An arginine set in a strand dominated the binding site studied here, and three tyrosines of the starting binder converged on it. The target was the OB-fold nucleic acid binding domain-containing protein from Lactobacillales, and the binder was a nanobody. Residues of both chains are numbered sequentially as shown.

Target sequence: MEQIQIIDSKNHVGETVTIGAWVANKRSSGKIAFLQLRDGTAFCQGVVVKSEVPEEVFQTAKNLHQETSVLVTGEIRADSRSKFGYEIGITNVEVVSESHDYP

Starting binder sequence: QVQLVESGGGLVQAGGTLKLSCAASGSIAGLYRLAWYRQAPGKQRELVASIYDSGYIKYADSVKGRFTISKDNAENTLYLRMNSLKPEDTAVYYCKAWEIEGDDLDEYWGQGTQVTVSS

Folding the sequences together gives this model.
Amino acid sequence: MEQIQIIDSKNHVGETVTIGAWVANKRSSGKIAFLQLRDGTAFCQGVVVKSEVPEEVFQTAKNLHQETSVLVTGEIRADSRSKFGYEIGITNVEVVSESHDYP
Amino acid sequence: QVQLVESGGGLVQAGGTLKLSCAASGSIAGLYRLAWYRQAPGKQRELVASIYDSGYIKYADSVKGRFTISKDNAENTLYLRMNSLKPEDTAVYYCKAWEIEGDDLDEYWGQGTQVTVSS
């Protein structure tokens, strides 16, 4: 499984990859979490659907704090809705370092 | 709420073709994702093909080159054209839709249509 930079997503559509990123923003509900991920090369949206991942993975995503450093694993998809043009359908999230008390 | 009704299943000889339809009770143009799943007896339900609101299409490896997913927003219908059918494709085929409202996700399933491929 290849680790890539976000800017290289165009070369990996349909592939499962790993991305190291910071969580620039997160919004979540009972069944879906959206992560805005950045790695210094670009921003992309990551999508975690509760019914498509292990419960632990969904809970990890739901509980992420702003500016937590993560490794996300998932499929790169073309996304004509976004200016960037790509998103990642996440199947695993691993916390690398947690943010501390953030006001 | 979206209701989904599959049709077009049946008995077909190996090598044959079927076209499945999934009629939605409302607009499909704004739905986040539409997909076909299948479940063979004694097995878990598996993804066959999906189409996202972005236009991205994904196929299971076992059906690539044989099946084509498409949709018609004017008729609010999702399709699966199945060519070169094999006995291994025998299953109940289900339509699924995902709808995003605000920050939440609603998922809807059809009741399924049986496809039986005889040798």

The arginine was Arg77 of the target. In the starting model, binder Tyr32 and Tyr52 hydrogen-bonded to it, while Tyr52 and Tyr56 packed against it. Around this centre lay charged partners: binder Arg33 faced target Glu52, Asp53 faced Arg81, Lys58 faced Glu75, and Asp103 faced Arg27. Binder Ile100 and Leu105 covered the greasier patch of Phe34, Ile32 and Val49. All structures and outcomes described below were computed by a prediction model, and none was measured in an assay. Each variant was compared with the template, the best design so far, and replaced it only if predicted to be better.

The first variant carried Y52D/S54N/W98H/E107L. In the template, Tyr52 held target Arg77, Ser54 bonded to the backbone of Ala78 and touched Asp79 and Ser80, Trp98 only grazed Glu52, and Glu107 hydrogen-bonded to Ser51. In this variant, the interaction with the target was predicted to be greatly weakened. The model placed the complex without confidence, so no new contacts could be read. Leu107 had no polar group to offer Ser51, which may have contributed, but the four mutations could not be separated.

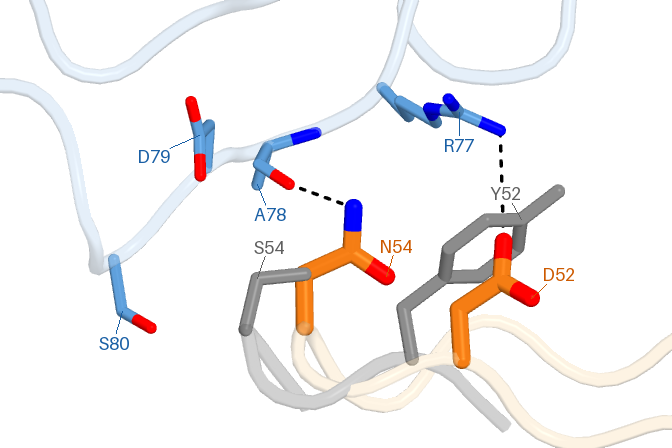
Close-up of Y52D and S54N near target Arg77, Ala78, Asp79 and Ser80, with the old side chains in gray, the new ones in orange and the target's residues in blue. Each close-up shows one of several predicted models, with close polar atoms joined by dashes; the text counts only contacts that most of the models share.

The R33K/Y56H variant altered two polar contacts of the starting design. Arg33 formed a salt bridge with target Glu52, and Tyr56 packed on Val13, Glu75 and Arg77 while hydrogen-bonding to Glu75. Once this variant was adopted, the binder was predicted to bind the target far more loosely. Its pose was again uncertain. Lysine kept the positive charge at position 33, whereas histidine offered a smaller ring than tyrosine at 56, a possible source of the loss.

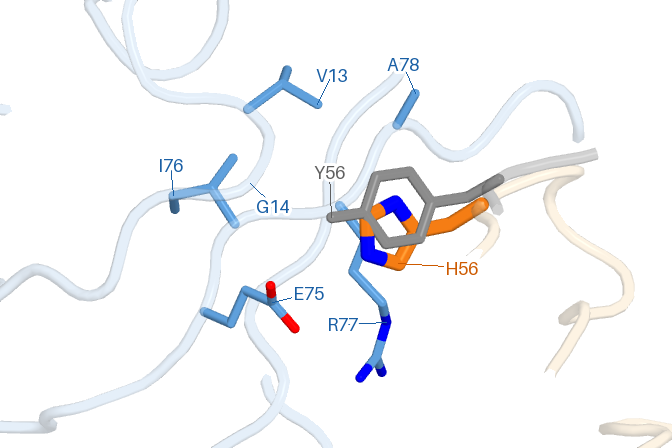
Close-up of Y56H near target Val13, Gly14, Glu75, Ile76, Arg77 and Ala78.

Y52M/Y56W changed two of the tyrosines that met Arg77. Tyr52 both packed on and hydrogen-bonded to that arginine, and Tyr56 also reached Val13 and Glu75. The consequence for complex formation with the target was a predicted loss. Met52 still packed on Arg77 but no longer hydrogen-bonded to it. Trp56 packed on Val13, Gly14 and Arg77, and its contact with Glu75 was gone. That missing polar partner probably contributed.

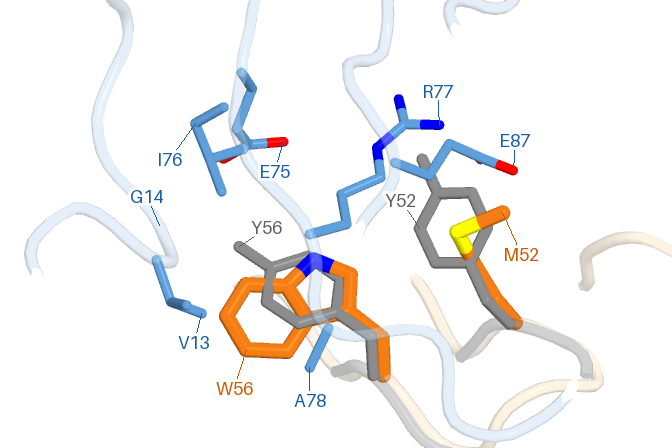
Close-up of Y52M and Y56W near target Val13, Gly14, Glu75, Ile76, Arg77, Ala78 and Glu87.

In Y52L/S54G, the template's Tyr52 again gave up its place against target Arg77, and Ser54 its contacts with Ala78, Asp79 and Ser80. Seemingly, this variant's predicted affinity for the target was much lower than that of the template. No reliable pose was available for comparison. Leucine is greasy but not aromatic, and glycine has no side chain, so both positions probably had less to offer the target.

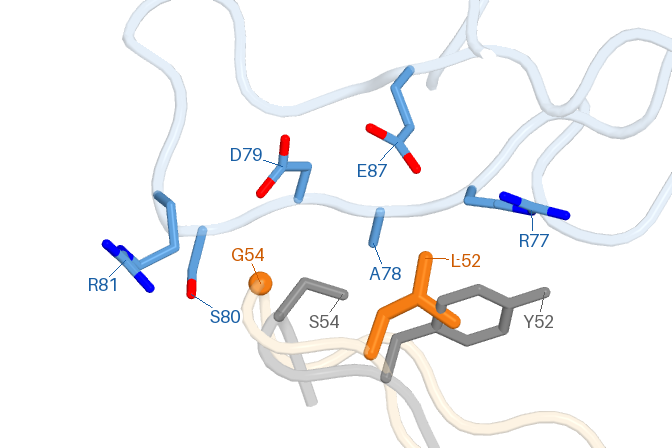
Close-up of Y52L and S54G near target Arg77, Ala78, Asp79, Ser80, Arg81 and Glu87.

It was through S54G/Y56K/I100M/D104N that the binder was modified next. Besides the contacts of Ser54 and Tyr56 already described, this affected Ile100, which packed on target Phe34, and Asp104, which touched and hydrogen-bonded to Ser29. The predicted affinity for the target fell sharply, and the new contacts could not be resolved. Lys56 could in principle have paired with acidic Glu75, but it lacked tyrosine's aromatic ring. The loss may equally have come from any of the other mutations.

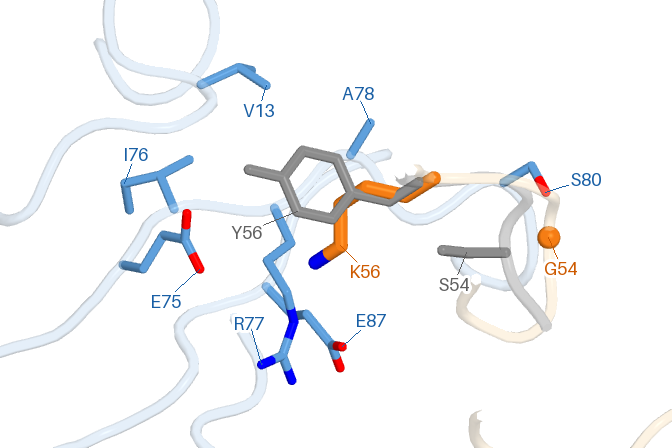
Close-up of S54G and Y56K, with the variant laid onto the earlier design's pose, near target Val13, Glu75, Ile76, Arg77, Ala78, Ser80 and Glu87.

R33K/W98F brought lysine back to position 33, where arginine had bridged to target Glu52, and replaced Trp98, which had made only slight contact with the same glutamate. In this variant, the interaction with the target was predicted to be strengthened, and both mutations passed into the template. Lys33 kept the salt bridge, and Phe98 now packed on Glu52, although Ser54 lost its hydrogen bond to the backbone of Ala78. The smaller aromatic ring perhaps suited this spot better. Since R33K was present here, Y56H became the likelier culprit in the earlier pairing.

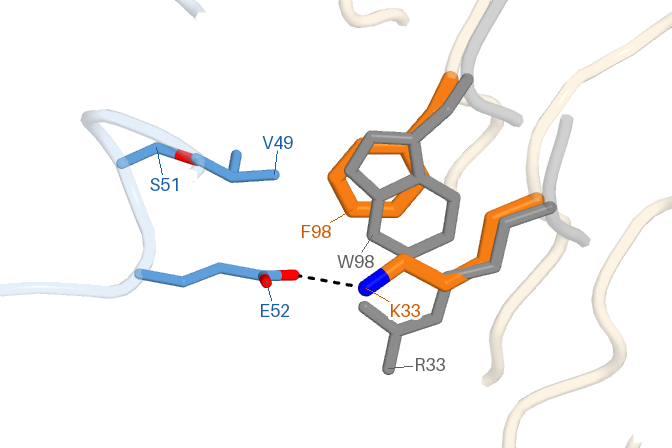
Close-up of R33K and W98F near target Val49, Ser51 and Glu52.

The next variant, G30S/Y52F/E99L/D104H, combined two residues without steady target contacts, Gly30 and Glu99, with Tyr52 on target Arg77 and Asp104, by then only grazing Ser29. Once it was adopted, the binder was predicted to bind the target more tightly, and all four mutations entered the template. Phe52 still packed on Arg77 without the hydrogen bond, His104 lightly touched Ser29 and Ile32, and Tyr32 gained a hydrogen bond to Glu87. The aromatic ring at 52 apparently mattered more than its hydroxyl, but the contacts did not show which mutation brought the gain.

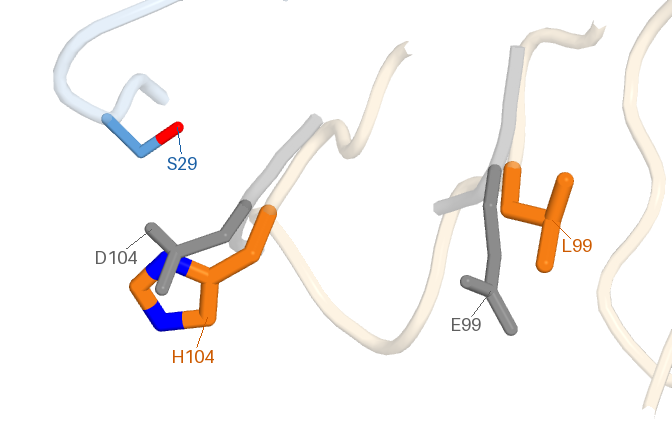
Close-up of E99L and D104H near target Ser29.

K96T/D103L was then built on this new template. Lys96 had barely met target Ser51, whereas Asp103 formed a salt bridge with Arg27 and a hydrogen bond from its backbone to Ser29. The consequence for complex formation with the target was a large predicted loss. Leu103 packed on Arg27, Ser28 and Phe34 and kept the backbone bond, while binder Tyr37 gained a hydrogen bond to Glu52. These additions evidently did not compensate, plausibly because Arg27 had lost its negatively charged partner.

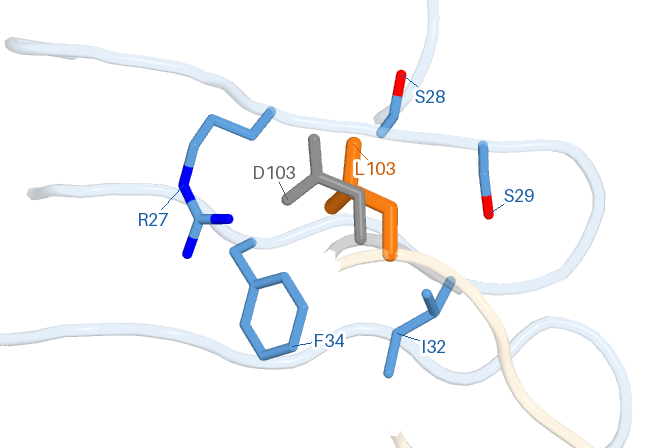
Close-up of D103L near target Arg27, Ser28, Ser29, Ile32 and Phe34.

S54I/I100M changed Ser54, which packed on target Asp79, and Ile100, which covered Ile32 and Phe34. Seemingly, this variant's predicted affinity for the target was lower than that of the template. Ile54 packed on Asp79 and Glu87 and hydrogen-bonded to Ser80 through its backbone. Met100 retained its neighbours, but Tyr32 lost its bond to Glu87. Isoleucine's greasy side chain was probably a poor match for two acidic residues.

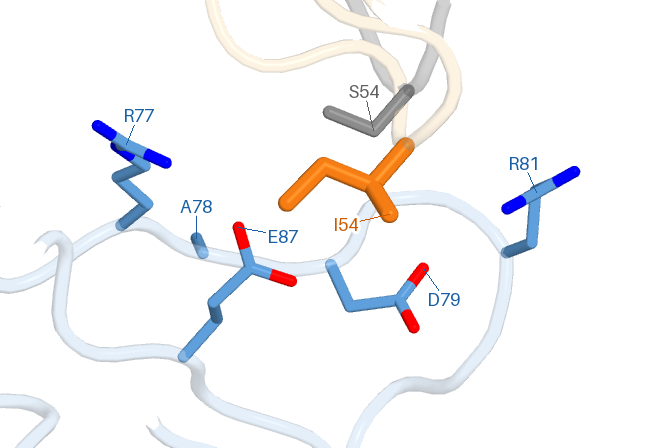
Close-up of S54I near target Arg77, Ala78, Asp79, Arg81 and Glu87.

It was through Y32D/D53F/D103M/L105I that the binder was modified next. In the template, Tyr32 hydrogen-bonded to target Arg77 and Glu87, Asp53 and Asp103 bridged to Arg81 and Arg27, and Leu105 packed on Lys31 and Ile32. The predicted affinity for the target fell steeply, with no trustworthy pose. Two acids that faced arginines had been replaced by uncharged residues, a likely but unproven cause.

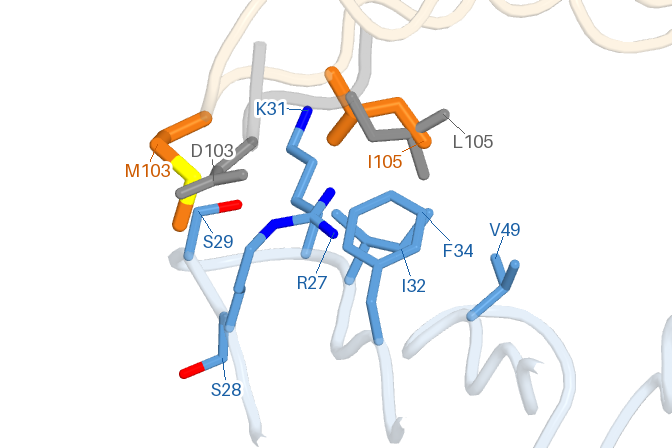
Close-up of D103M and L105I, with the variant laid onto the earlier design's pose, near target Arg27, Ser28, Ser29, Lys31, Ile32, Phe34 and Val49.

Y32M/F52Y/Y56F/G102A removed the hydroxyls of Tyr32 and Tyr56, restored the one at 52, and replaced Gly102, which had barely touched target Phe34. In this variant, the interaction with the target was predicted to be weakened. Tyr52 regained its hydrogen bond to Arg77, and Asp103 also packed on Phe34. However, Met32 only skimmed Ile32, Val47, Val49 and Arg77, Phe56 packed on Val13, Gly14 and Arg77 but not Glu75, and Ala102 made no steady contact. The lost polar contacts at 32 and 56 probably outweighed the one regained.

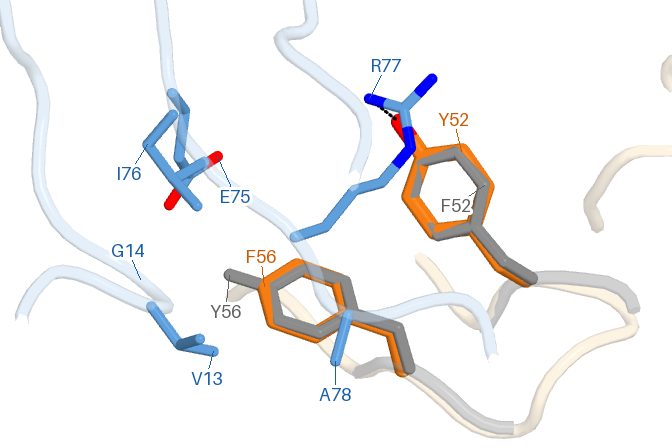
Close-up of F52Y and Y56F near target Val13, Gly14, Glu75, Ile76, Arg77 and Ala78.

The Y32Q/K33N/D103Y/L105A variant altered Tyr32 at target Arg77 and Glu87, Lys33 at Glu52, Asp103 at Arg27 and Ser29, and Leu105 at Lys31 and Ile32. Once it was adopted, the binder was predicted to bind the target far more loosely, and its placement was too uncertain to interpret. Asparagine and tyrosine could not replace the charges lost at 33 and 103, which may explain part of the result.

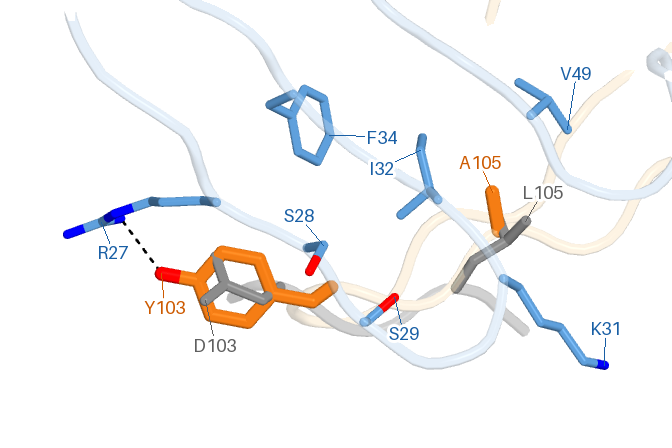
Close-up of D103Y and L105A near target Arg27, Ser28, Ser29, Lys31, Ile32, Phe34 and Val49.

S54D/F98L replaced Ser54, which packed on target Asp79, and Phe98, which packed on Glu52. The consequence for complex formation with the target was a large predicted loss, despite several new contacts. Asp54 formed a salt bridge with Arg77, Lys96 formed another with Glu52, and Leu105 packed on Val49, while Leu98 hardly met Val49 or Glu52. A second acid near Asp79 may have been unfavourable, but the contacts alone did not account for so large a drop.

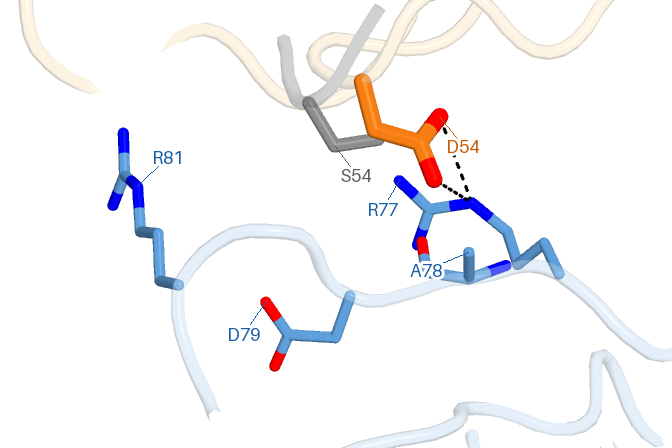
Close-up of S54D near target Arg77, Ala78, Asp79 and Arg81.

F52Y/K58S exchanged Phe52, packed on target Arg77, and Lys58, which packed on and bridged to Glu75. Seemingly, this variant's predicted affinity for the target was about the same as that of the template, which was retained. Tyr52 kept the packing and added a hydrogen bond to Arg77, while Ser58 replaced the salt bridge with a hydrogen bond to Glu75. The gain at one position may have offset the loss at the other.

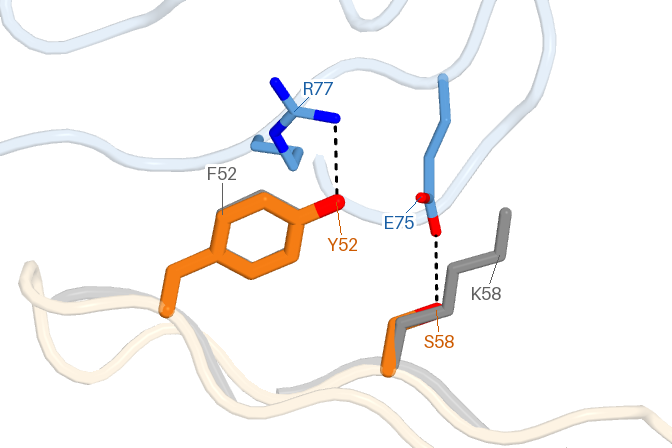
Close-up of F52Y and K58S near target Glu75 and Arg77.

It was through F52W/Y56K that the binder was modified next, again at the residues beside target Arg77 and Glu75. The predicted affinity for the target fell greatly. Trp52 packed on Glu52 instead of Arg77. Lys56 bridged to Glu75, but Lys58 lost its own bridge there. Tyr32 exchanged its bond to Glu87 for packing on Val49, Phe98 left Glu52, and Glu107 gained a salt bridge with Lys31. The larger ring at 52 perhaps no longer fitted beside Arg77.

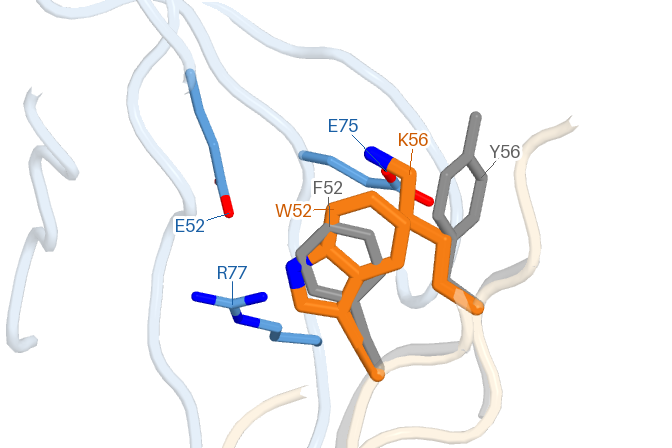
Close-up of F52W and Y56K, with the old binder laid onto the new pose, near target Glu52, Glu75 and Arg77.

Y32N/K33I/S54Q/K96R affected Tyr32 at target Arg77 and Glu87, Lys33 at Glu52, Ser54 at Asp79, and Lys96, which barely touched Ser51. In this variant, the interaction with the target was predicted to be greatly weakened, and no dependable contacts emerged. Uncharged Ile33 could not form a salt bridge with Glu52, one plausible contribution among four.

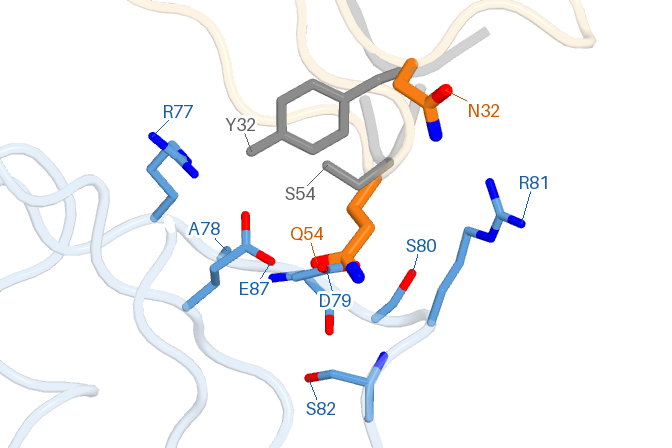
Close-up of Y32N and S54Q, with the variant laid onto the earlier design's pose, near target Arg77, Ala78, Asp79, Ser80, Arg81, Ser82 and Glu87.

Y32K/F52Q/Y56H/K58H replaced three aromatic residues around target Arg77, together with Lys58, the partner of Glu75. Once this variant was adopted, the binder was predicted to bind the target far more loosely, in a pose too doubtful to read. Lys32 would have brought a positive charge towards Arg77, and repulsion between them may have contributed.

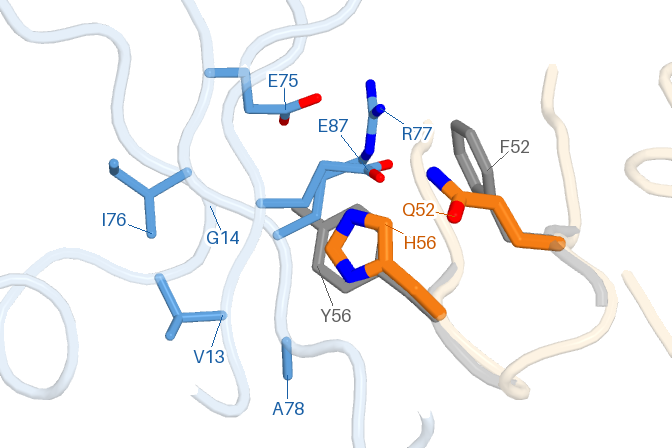
Close-up of F52Q and Y56H, with the variant laid onto the earlier design's pose, near target Val13, Gly14, Glu75, Ile76, Arg77, Ala78 and Glu87.

D53Q/E107L removed two acids, Asp53 from its salt bridge with target Arg81 and Glu107 from its hydrogen bond to Ser51. The consequence for complex formation with the target was a large predicted loss, and the model gave no confident new contacts. Glutamine is polar but uncharged, so it could not have kept the bridge to Arg81. The share of each mutation remained unknown.

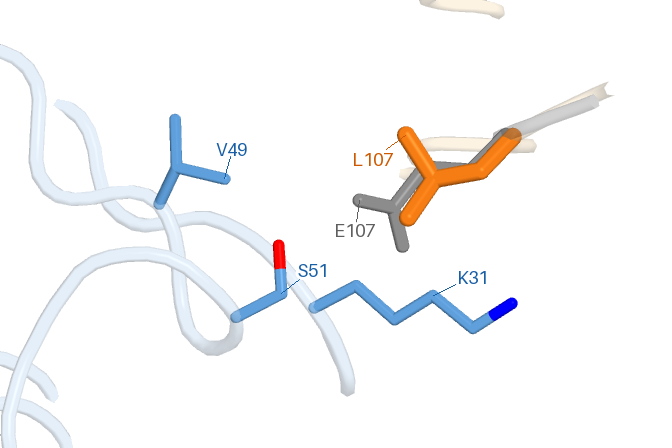
Close-up of E107L near target Lys31, Val49 and Ser51.

The best design was therefore the template carrying G30S/R33K/Y52F/W98F/E99L/D104H, predicted to bind far more tightly than the starting nanobody.

Final binder sequence: QVQLVESGGGLVQAGGTLKLSCAASGSIASLYKLAWYRQAPGKQRELVASIFDSGYIKYADSVKGRFTISKDNAENTLYLRMNSLKPEDTAVYYCKAFLIEGDHLDEYWGQGTQVTVSS

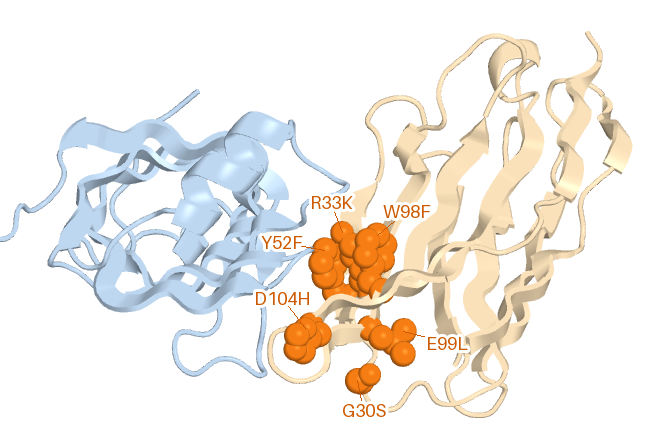
The whole final complex, with the target in pale blue, the binder in pale orange and the side chains that differ from the start as orange spheres.

For this target, the predictions favoured an aromatic cluster around Arg77, ringed by matched charges. Tyr32 and Tyr56 appeared to need both ring and hydroxyl, since every replacement tried there belonged to a losing variant. Position 52 wanted a ring of moderate size: phenylalanine and tyrosine both served, whereas tryptophan, aliphatic and polar residues appeared only in losing variants. Ser54 was best left alone, as smaller, larger, greasy and acidic substitutes all accompanied losses.

Among the charged positions, the predictions favoured a positive residue at 33 for Glu52, and aspartates at 53 and 103 for Arg81 and Arg27. Packing by Leu103 did not make up for the lost charge. Lys58 suited Glu75, though serine was tolerated alongside F52Y. Glu107 also seemed worth keeping for Ser51. Phe98 was favoured against Glu52, while Ile100 and Leu105 supplied the greasy contacts near Ile32 and Phe34. Most of these mutations were tested in company, so the advice for any single position remains provisional. The safest reading is to keep the rings and charges paired with their partners, and to avoid uncharged residues opposite the target's arginines and Glu52.